Side-chain chemistry of a nanobody against a Fis family regulator

How does a binder cover a surface where acids, bases and greasy side chains lie close together? That is the problem posed by this site on a Fis family transcriptional regulator from Pseudoalteromonas. All structures here are modelled, and every verdict on binding is a prediction drawn from them, not a measurement.

The target is: MRKTDKKKDNTLRKALTRFCNEHCEPLSGFEWLTHVIDWQRADNIKVIVVFTTDEQLRSFLGSQMRPQLEAQLMAVLKAEDLAMHNPKKQIVYDTEQQCKVGHNGNWARRLSHL

The starting nanobody is: EVQLLESGGGEVQPGGSLRLSCAASGFTLRTSRMSWYRQAPGKQREWVSTIYKDGRTEYAESVKGRFTISRDNAKNTLYLQMSSLRAEDTAVYYCAKFPLYPEADNLDPDSWGQGTLVTVKP

Backbone model:
């Protein structure tokens, strides 16, 4: 059972690596992306998209690049049989700046509340 | 293959200066978050400084005002300019690269150099 989930996660990671390189990397202020998934409840997948500063994130959120990115992300996930039914709650935007202020840069602690 | 190669370490007197270099290959340094770490004998590796993709920089409190992280995108090289060096700065210095897509439970750097030794003599 865990072997099968690991294989699914590896396939997902390959797809999201391509997504990061093609769609996230060109975004001003994009730093990194990760996902959190319980494979027994894979429809609860969360994708965390991290920018450097609050200002850069705010600029992205107010731009046409946000709906374009989210559409591409949802298409990638759907191709992996991971339809994202509530993207408003499942796509989580954050910043290194917020993590520094709120969790002293400790992402493990910050991400544990997801 | 990602490779990071530090150089520029050596012996220096207190109050002196050194510039460390980290030559990167296998990726474009401009598009990666990069950090310097250091490890003194018998101690845990500690964070020194970070340069973000947008060029913003951050420093550990112990080095703030004395160290400057920078990069030269044309040479694909990361730098640490160290000044006002003190005995407590004696350590092996490492450059490190962060992944664009880390594991959610492992946000550590995914690539490290071999290190370069900085010794501040009394």

Numbering is sequential along each chain, not by an antibody scheme. The binder's CDR1 and CDR2 face the target's Glu25, Glu31 and Glu96, while CDR3 lies along a strand and the neighboring helix. Each trial is compared with the parent, the best design so far.

We begin with R33Y in CDR1, a large predicted loss. The binder's Arg33 forms a salt bridge with target Glu96, and with tyrosine there the complex cannot be placed reliably. Losing the charge pair is a likely cause.

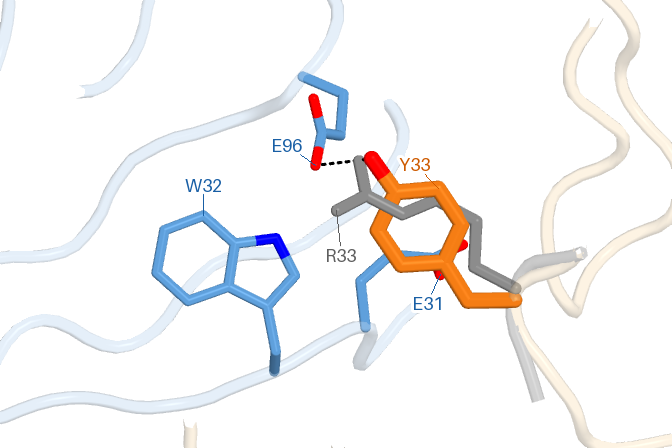
R33Y, with the old side chain gray, the new one orange, and target Glu31, Trp32 and Glu96 blue. In every panel, a dashed line is a polar contact in that particular model; only those that persist from model to model count as bonds in the text.

L100F, Y101R, P102E and L107I come together in CDR3, and predicted binding is much weaker. The original residues cover a largely hydrophobic target surface that includes Leu16, Phe30, Trp32 and Trp107. The variant has no dependable pose. Putting charges there may be costly, but no single swap can be blamed.

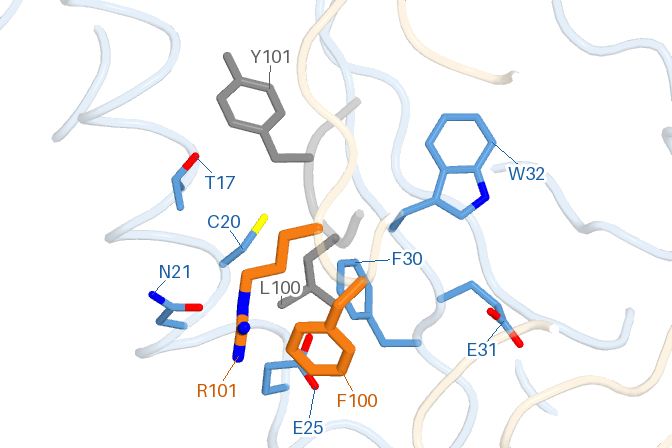
Y101R and L100F beside target Thr17, Cys20, Glu25 and Phe30.

E58Q in CDR2 leaves predicted binding about level. The glutamate only grazes target Lys100, and the neutral glutamine rests against it without evident benefit. The parent stays.

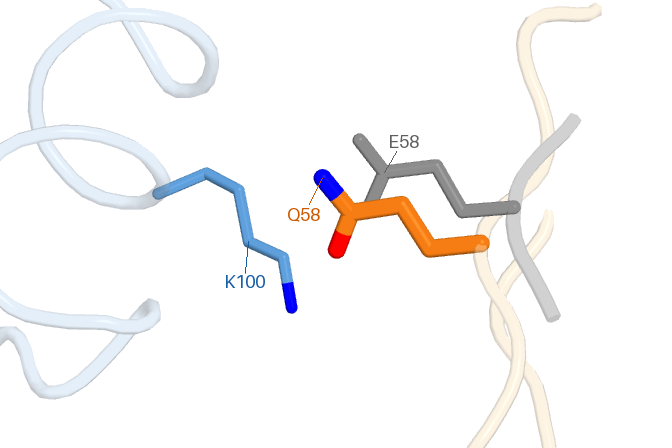
E58Q beside target Lys100.

With R56L, also in CDR2, the modelled interface improves greatly. The arginine lies against target Thr53, whereas the leucine meets Thr52. A compact nonpolar side chain plausibly fits this threonine loop better than a long, charged one. This variant becomes the parent.

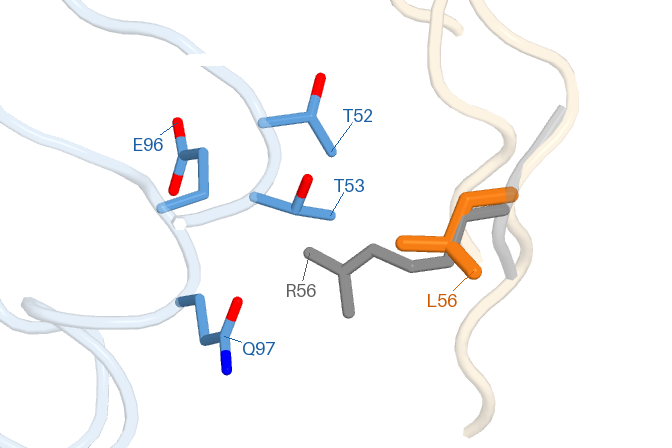
R56L near target Thr52 and Thr53.

Y52K in CDR2 is computed to be strongly unfavorable. The binder's Tyr52 sits against target Glu31, Thr52 and Glu96. Lysine keeps those neighbors and adds a salt bridge to Glu96, but the parent's bridge from binder Glu58 to target Lys100 disappears. The new charge pair apparently cannot repay the loss of the ring and that bridge.

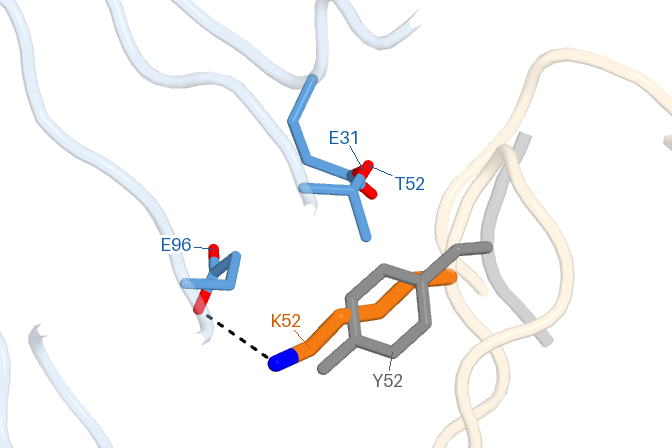
Y52K among target Glu31, Thr52 and Glu96.

The R33G variant is expected to be a much weaker binder. Glycine gives up the salt bridge to target Glu96 and merely brushes Glu31. Since both a large ring and no side chain fare badly here, arginine's charge and reach probably matter more than bulk.

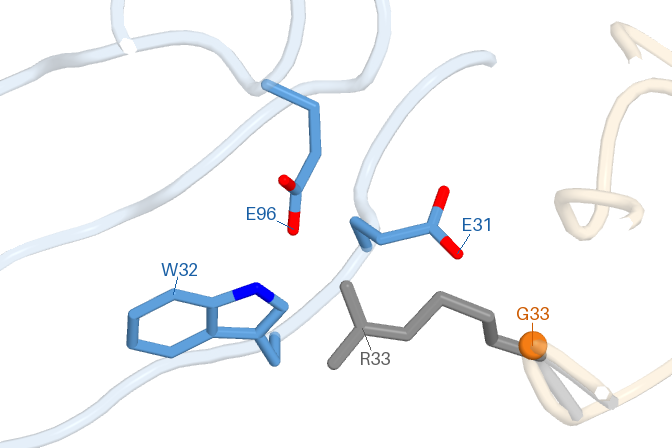
R33G near target Glu31, Trp32 and Glu96.

T31R in CDR1 makes little predicted difference and is not kept. Threonine already touches target Glu25, and arginine adds a salt bridge to it. Meanwhile, binder Lys53 loses its hydrogen bond to the Glu25 backbone, so the effects may cancel.

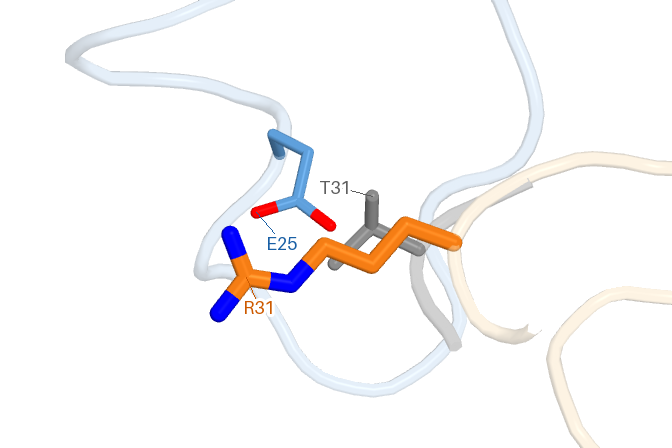
T31R beside target Glu25.

Y52S brings a predicted loss. Serine scarcely reaches target Glu31 and Thr52, contact with Glu96 is gone, and binder Glu58 again loses its bridge to target Lys100. The small side chain seems unable to fill the ring's place.

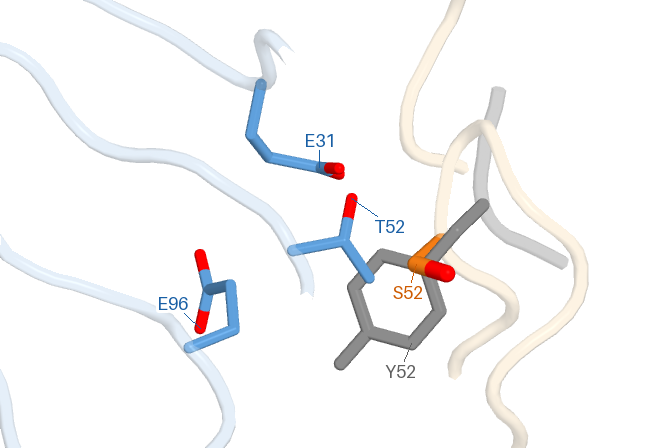
Y52S with target Glu31, Thr52 and Glu96.

Combining Y52R, D54E, P99G and Y101A leaves predicted binding much the same, and the parent stands. In CDR2, Arg52 bridges to target Glu31 and Glu96, while Glu54 escapes the aspartate's close approach to target Glu31 and bonds to the Gly29 backbone. In CDR3, Gly99, like the proline, hardly meets target Trp32. Ala101 retains only Leu16 and Thr17 of the tyrosine's target partners, though binder Leu100 picks up target Cys20 and Asn21. Gains may be masking losses.

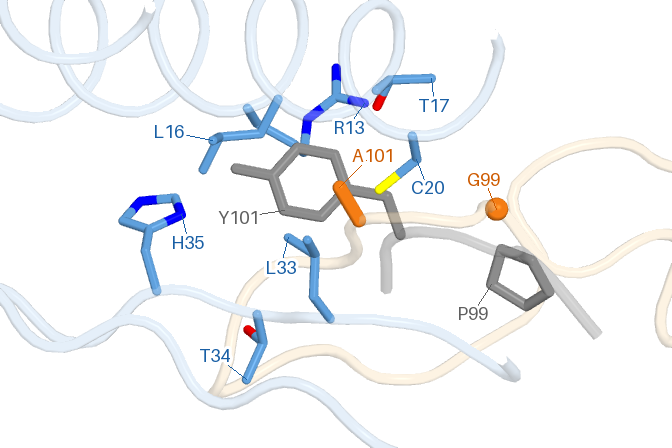
Y101A and P99G with target Arg13, Leu16, Thr17 and His35.

Y101L alone is computed to be roughly neutral and is set aside. Leucine lacks the tyrosine's hydrogen bond to target His35, but still touches Arg13, Leu16 and Leu33, and its backbone bonds to Arg13. Contacts around target Glu25 also rearrange. An aromatic ring appears optional here.

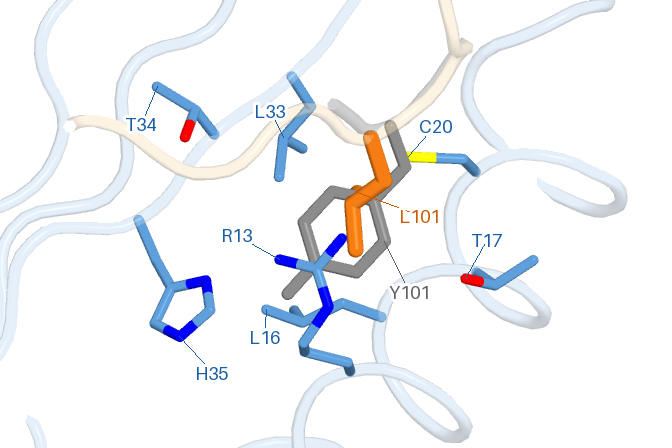
Y101L with target Arg13, Leu16, Leu33 and His35.

K53R in CDR2 gives a predicted gain. Both side chains hydrogen-bond to the backbone of target Glu25 and Phe30, and the binder's backbone bond to Glu31 persists. Arginine also lies against Glu25 and Glu31, so its broad, flat guanidinium group may fill this acidic patch better. The swap is carried forward.

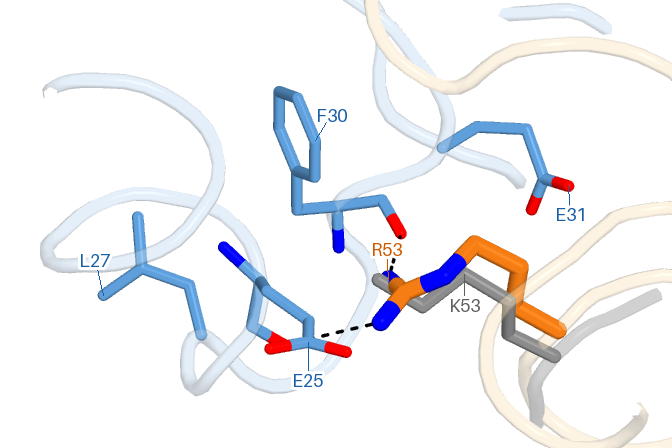
K53R among target Glu25, Leu27, Phe30 and Glu31.

With L100Q in CDR3, the modelled interface deteriorates sharply. Glutamine keeps the leucine's contact with target Glu25 and its backbone pairing with Leu33, and even adds a hydrogen bond to Glu25. However, binder Arg53 loses its bond to the Glu25 backbone, suggesting that the new contact disturbs a more valuable one.

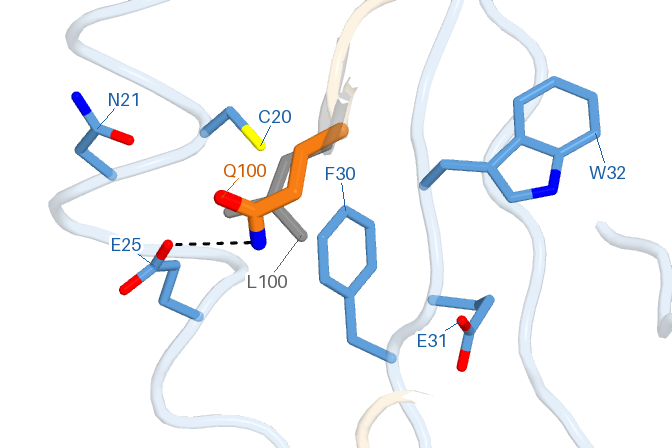
L100Q near target Cys20, Asn21, Glu25 and Phe30.

After R53D, predicted binding is far weaker. In place of the arginine's hydrogen-bond network, we get no trustworthy arrangement of the complex. Aspartate's side chain cannot donate those bonds, and target Glu25 and Glu31 probably repel it.

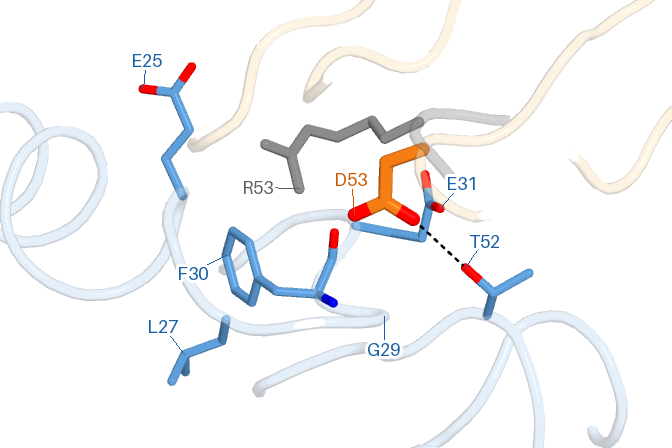
R53D with target Glu25, Phe30 and Glu31.

Y52F, L56P, Y101F and E103R together produce no clear predicted change, so the parent remains. The binder's Phe52 and Pro56 keep their predecessors' partners, and Phe101 preserves broad packing without the hydrogen bond to target His35. Binder Arg103 gains a salt bridge to target Asp9 but stays beside Arg13, now a like charge. In this combination, neither tyrosine hydroxyl seems essential.

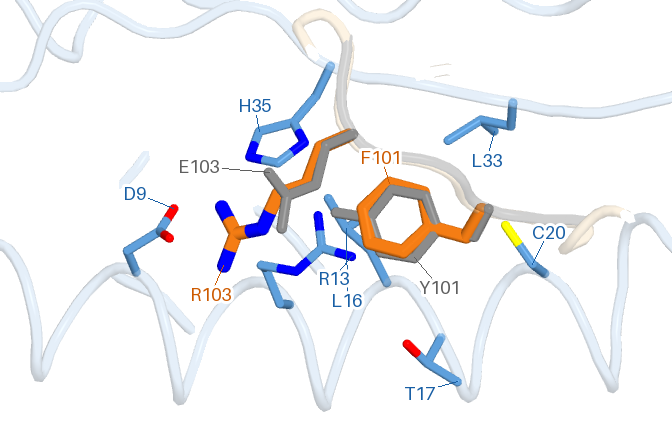
Y101F and E103R with target Asp9, Arg13, Leu16 and His35.

The variant with T31R, D54S, E58D and E103D is expected to be a stronger binder. Its Arg31 turns a glancing contact with target Glu25 into a salt bridge. Its Ser54 removes a negative charge near target Glu31 and trades a hydrogen bond to Gln56 for one to Thr52. Binder Asp58 keeps the bridge to target Lys100, and Asp103 forms one with target Arg13, which the parent's glutamate only touches. Better charge matching is a reasonable explanation, though the credit cannot be divided, and T31R alone was neutral earlier. All four swaps enter the parent.

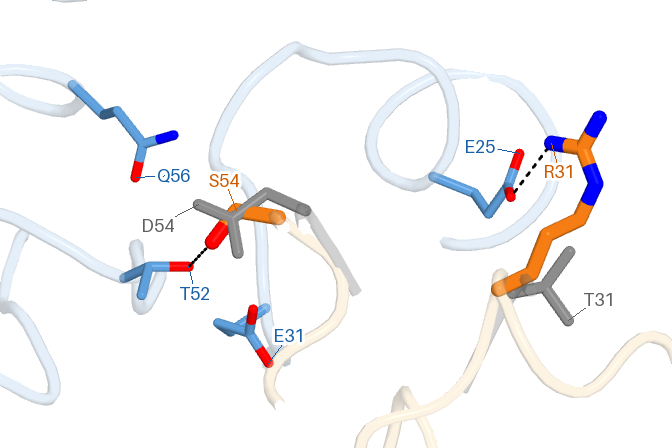
D54S and T31R with target Glu25, Glu31, Thr52 and Gln56.

L100S leaves the modelled interface about as good as before and is not adopted. Like glutamine, serine adds a hydrogen bond to target Glu25 and keeps the backbone pairing with Leu33. Here binder Arg53 exchanges its Glu25 salt bridge for packing but retains the backbone bond. That may explain the contrast with glutamine, although the parents differ too.

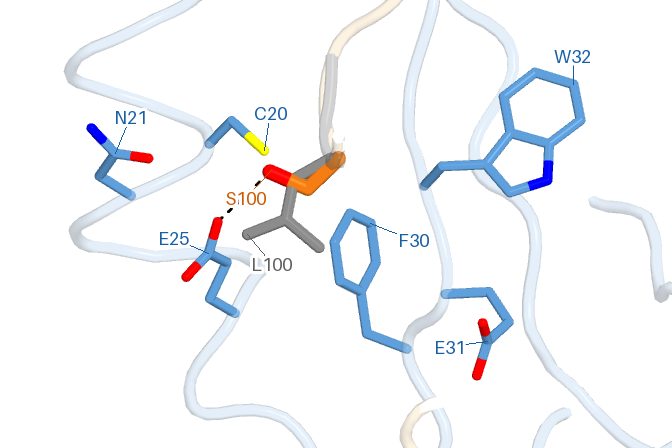
L100S near target Cys20, Asn21, Glu25 and Phe30.

R33H, Y52E, R53V and S54D are jointly computed to be highly unfavorable. They remove the arginines that pair with target Glu96 and Glu25 and put acids near Glu31, and no credible pose emerges. Charge repulsion is a plausible reading, but the individual effects are unresolved.

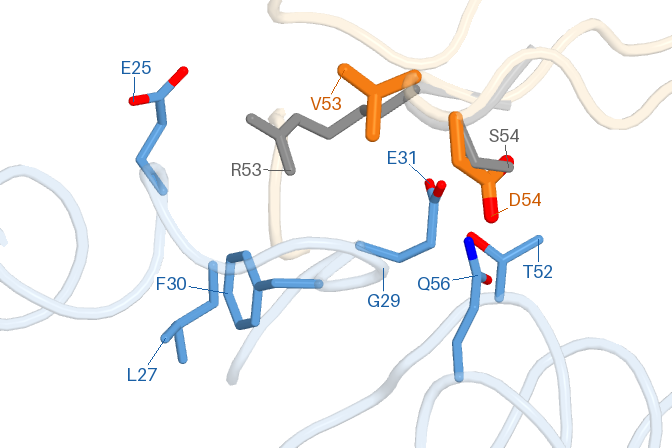
R53V and S54D, laid onto the parent's pose, with target Glu25, Glu31, Thr52 and Gln56.

The best design overall carries T31R, K53R, D54S, R56L, E58D and E103D. Its interface is modelled with confidence, and its predicted binding is much stronger than that of the start.

Its sequence is: EVQLLESGGGEVQPGGSLRLSCAASGFTLRRSRMSWYRQAPGKQREWVSTIYRSGLTDYAESVKGRFTISRDNAKNTLYLQMSSLRAEDTAVYYCAKFPLYPDADNLDPDSWGQGTLVTVKP

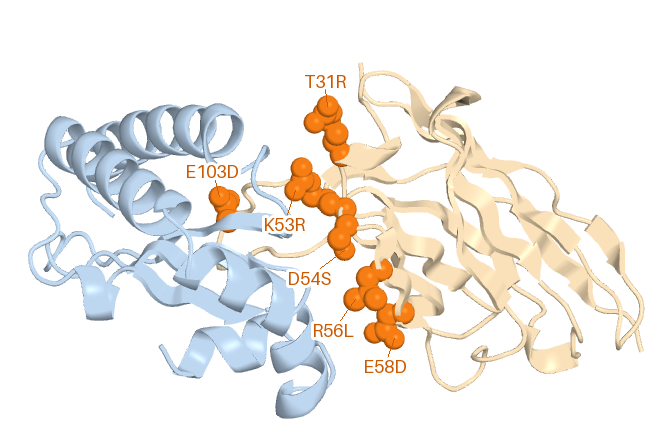
The whole final complex, with the target pale blue, the binder pale orange and side chains that differ from the start as orange spheres.

So what does this target want? The predictions favor long, positive side chains facing its glutamates, above all binder Arg33 at target Glu96 and binder Arg53 at target Glu25 and Glu31. Against target Thr52, they favor an aromatic ring at binder position 52 and leucine at 56. The binder's Arg31, Ser54, Asp58 and Asp103 are supported as a group.

In CDR3, the favored design pairs the backbone of position 100 with target Leu33, sets a large hydrophobic residue at 101 between helix and strand, and covers target Trp32 with Pro102 and Leu107. The predictions argue against removing Arg33, an acid at 53, lysine or serine at 52, glutamine at 100, and probably charging 101 and 102 together. They also caution that a new polar bond can be worth little when a neighbor loses one.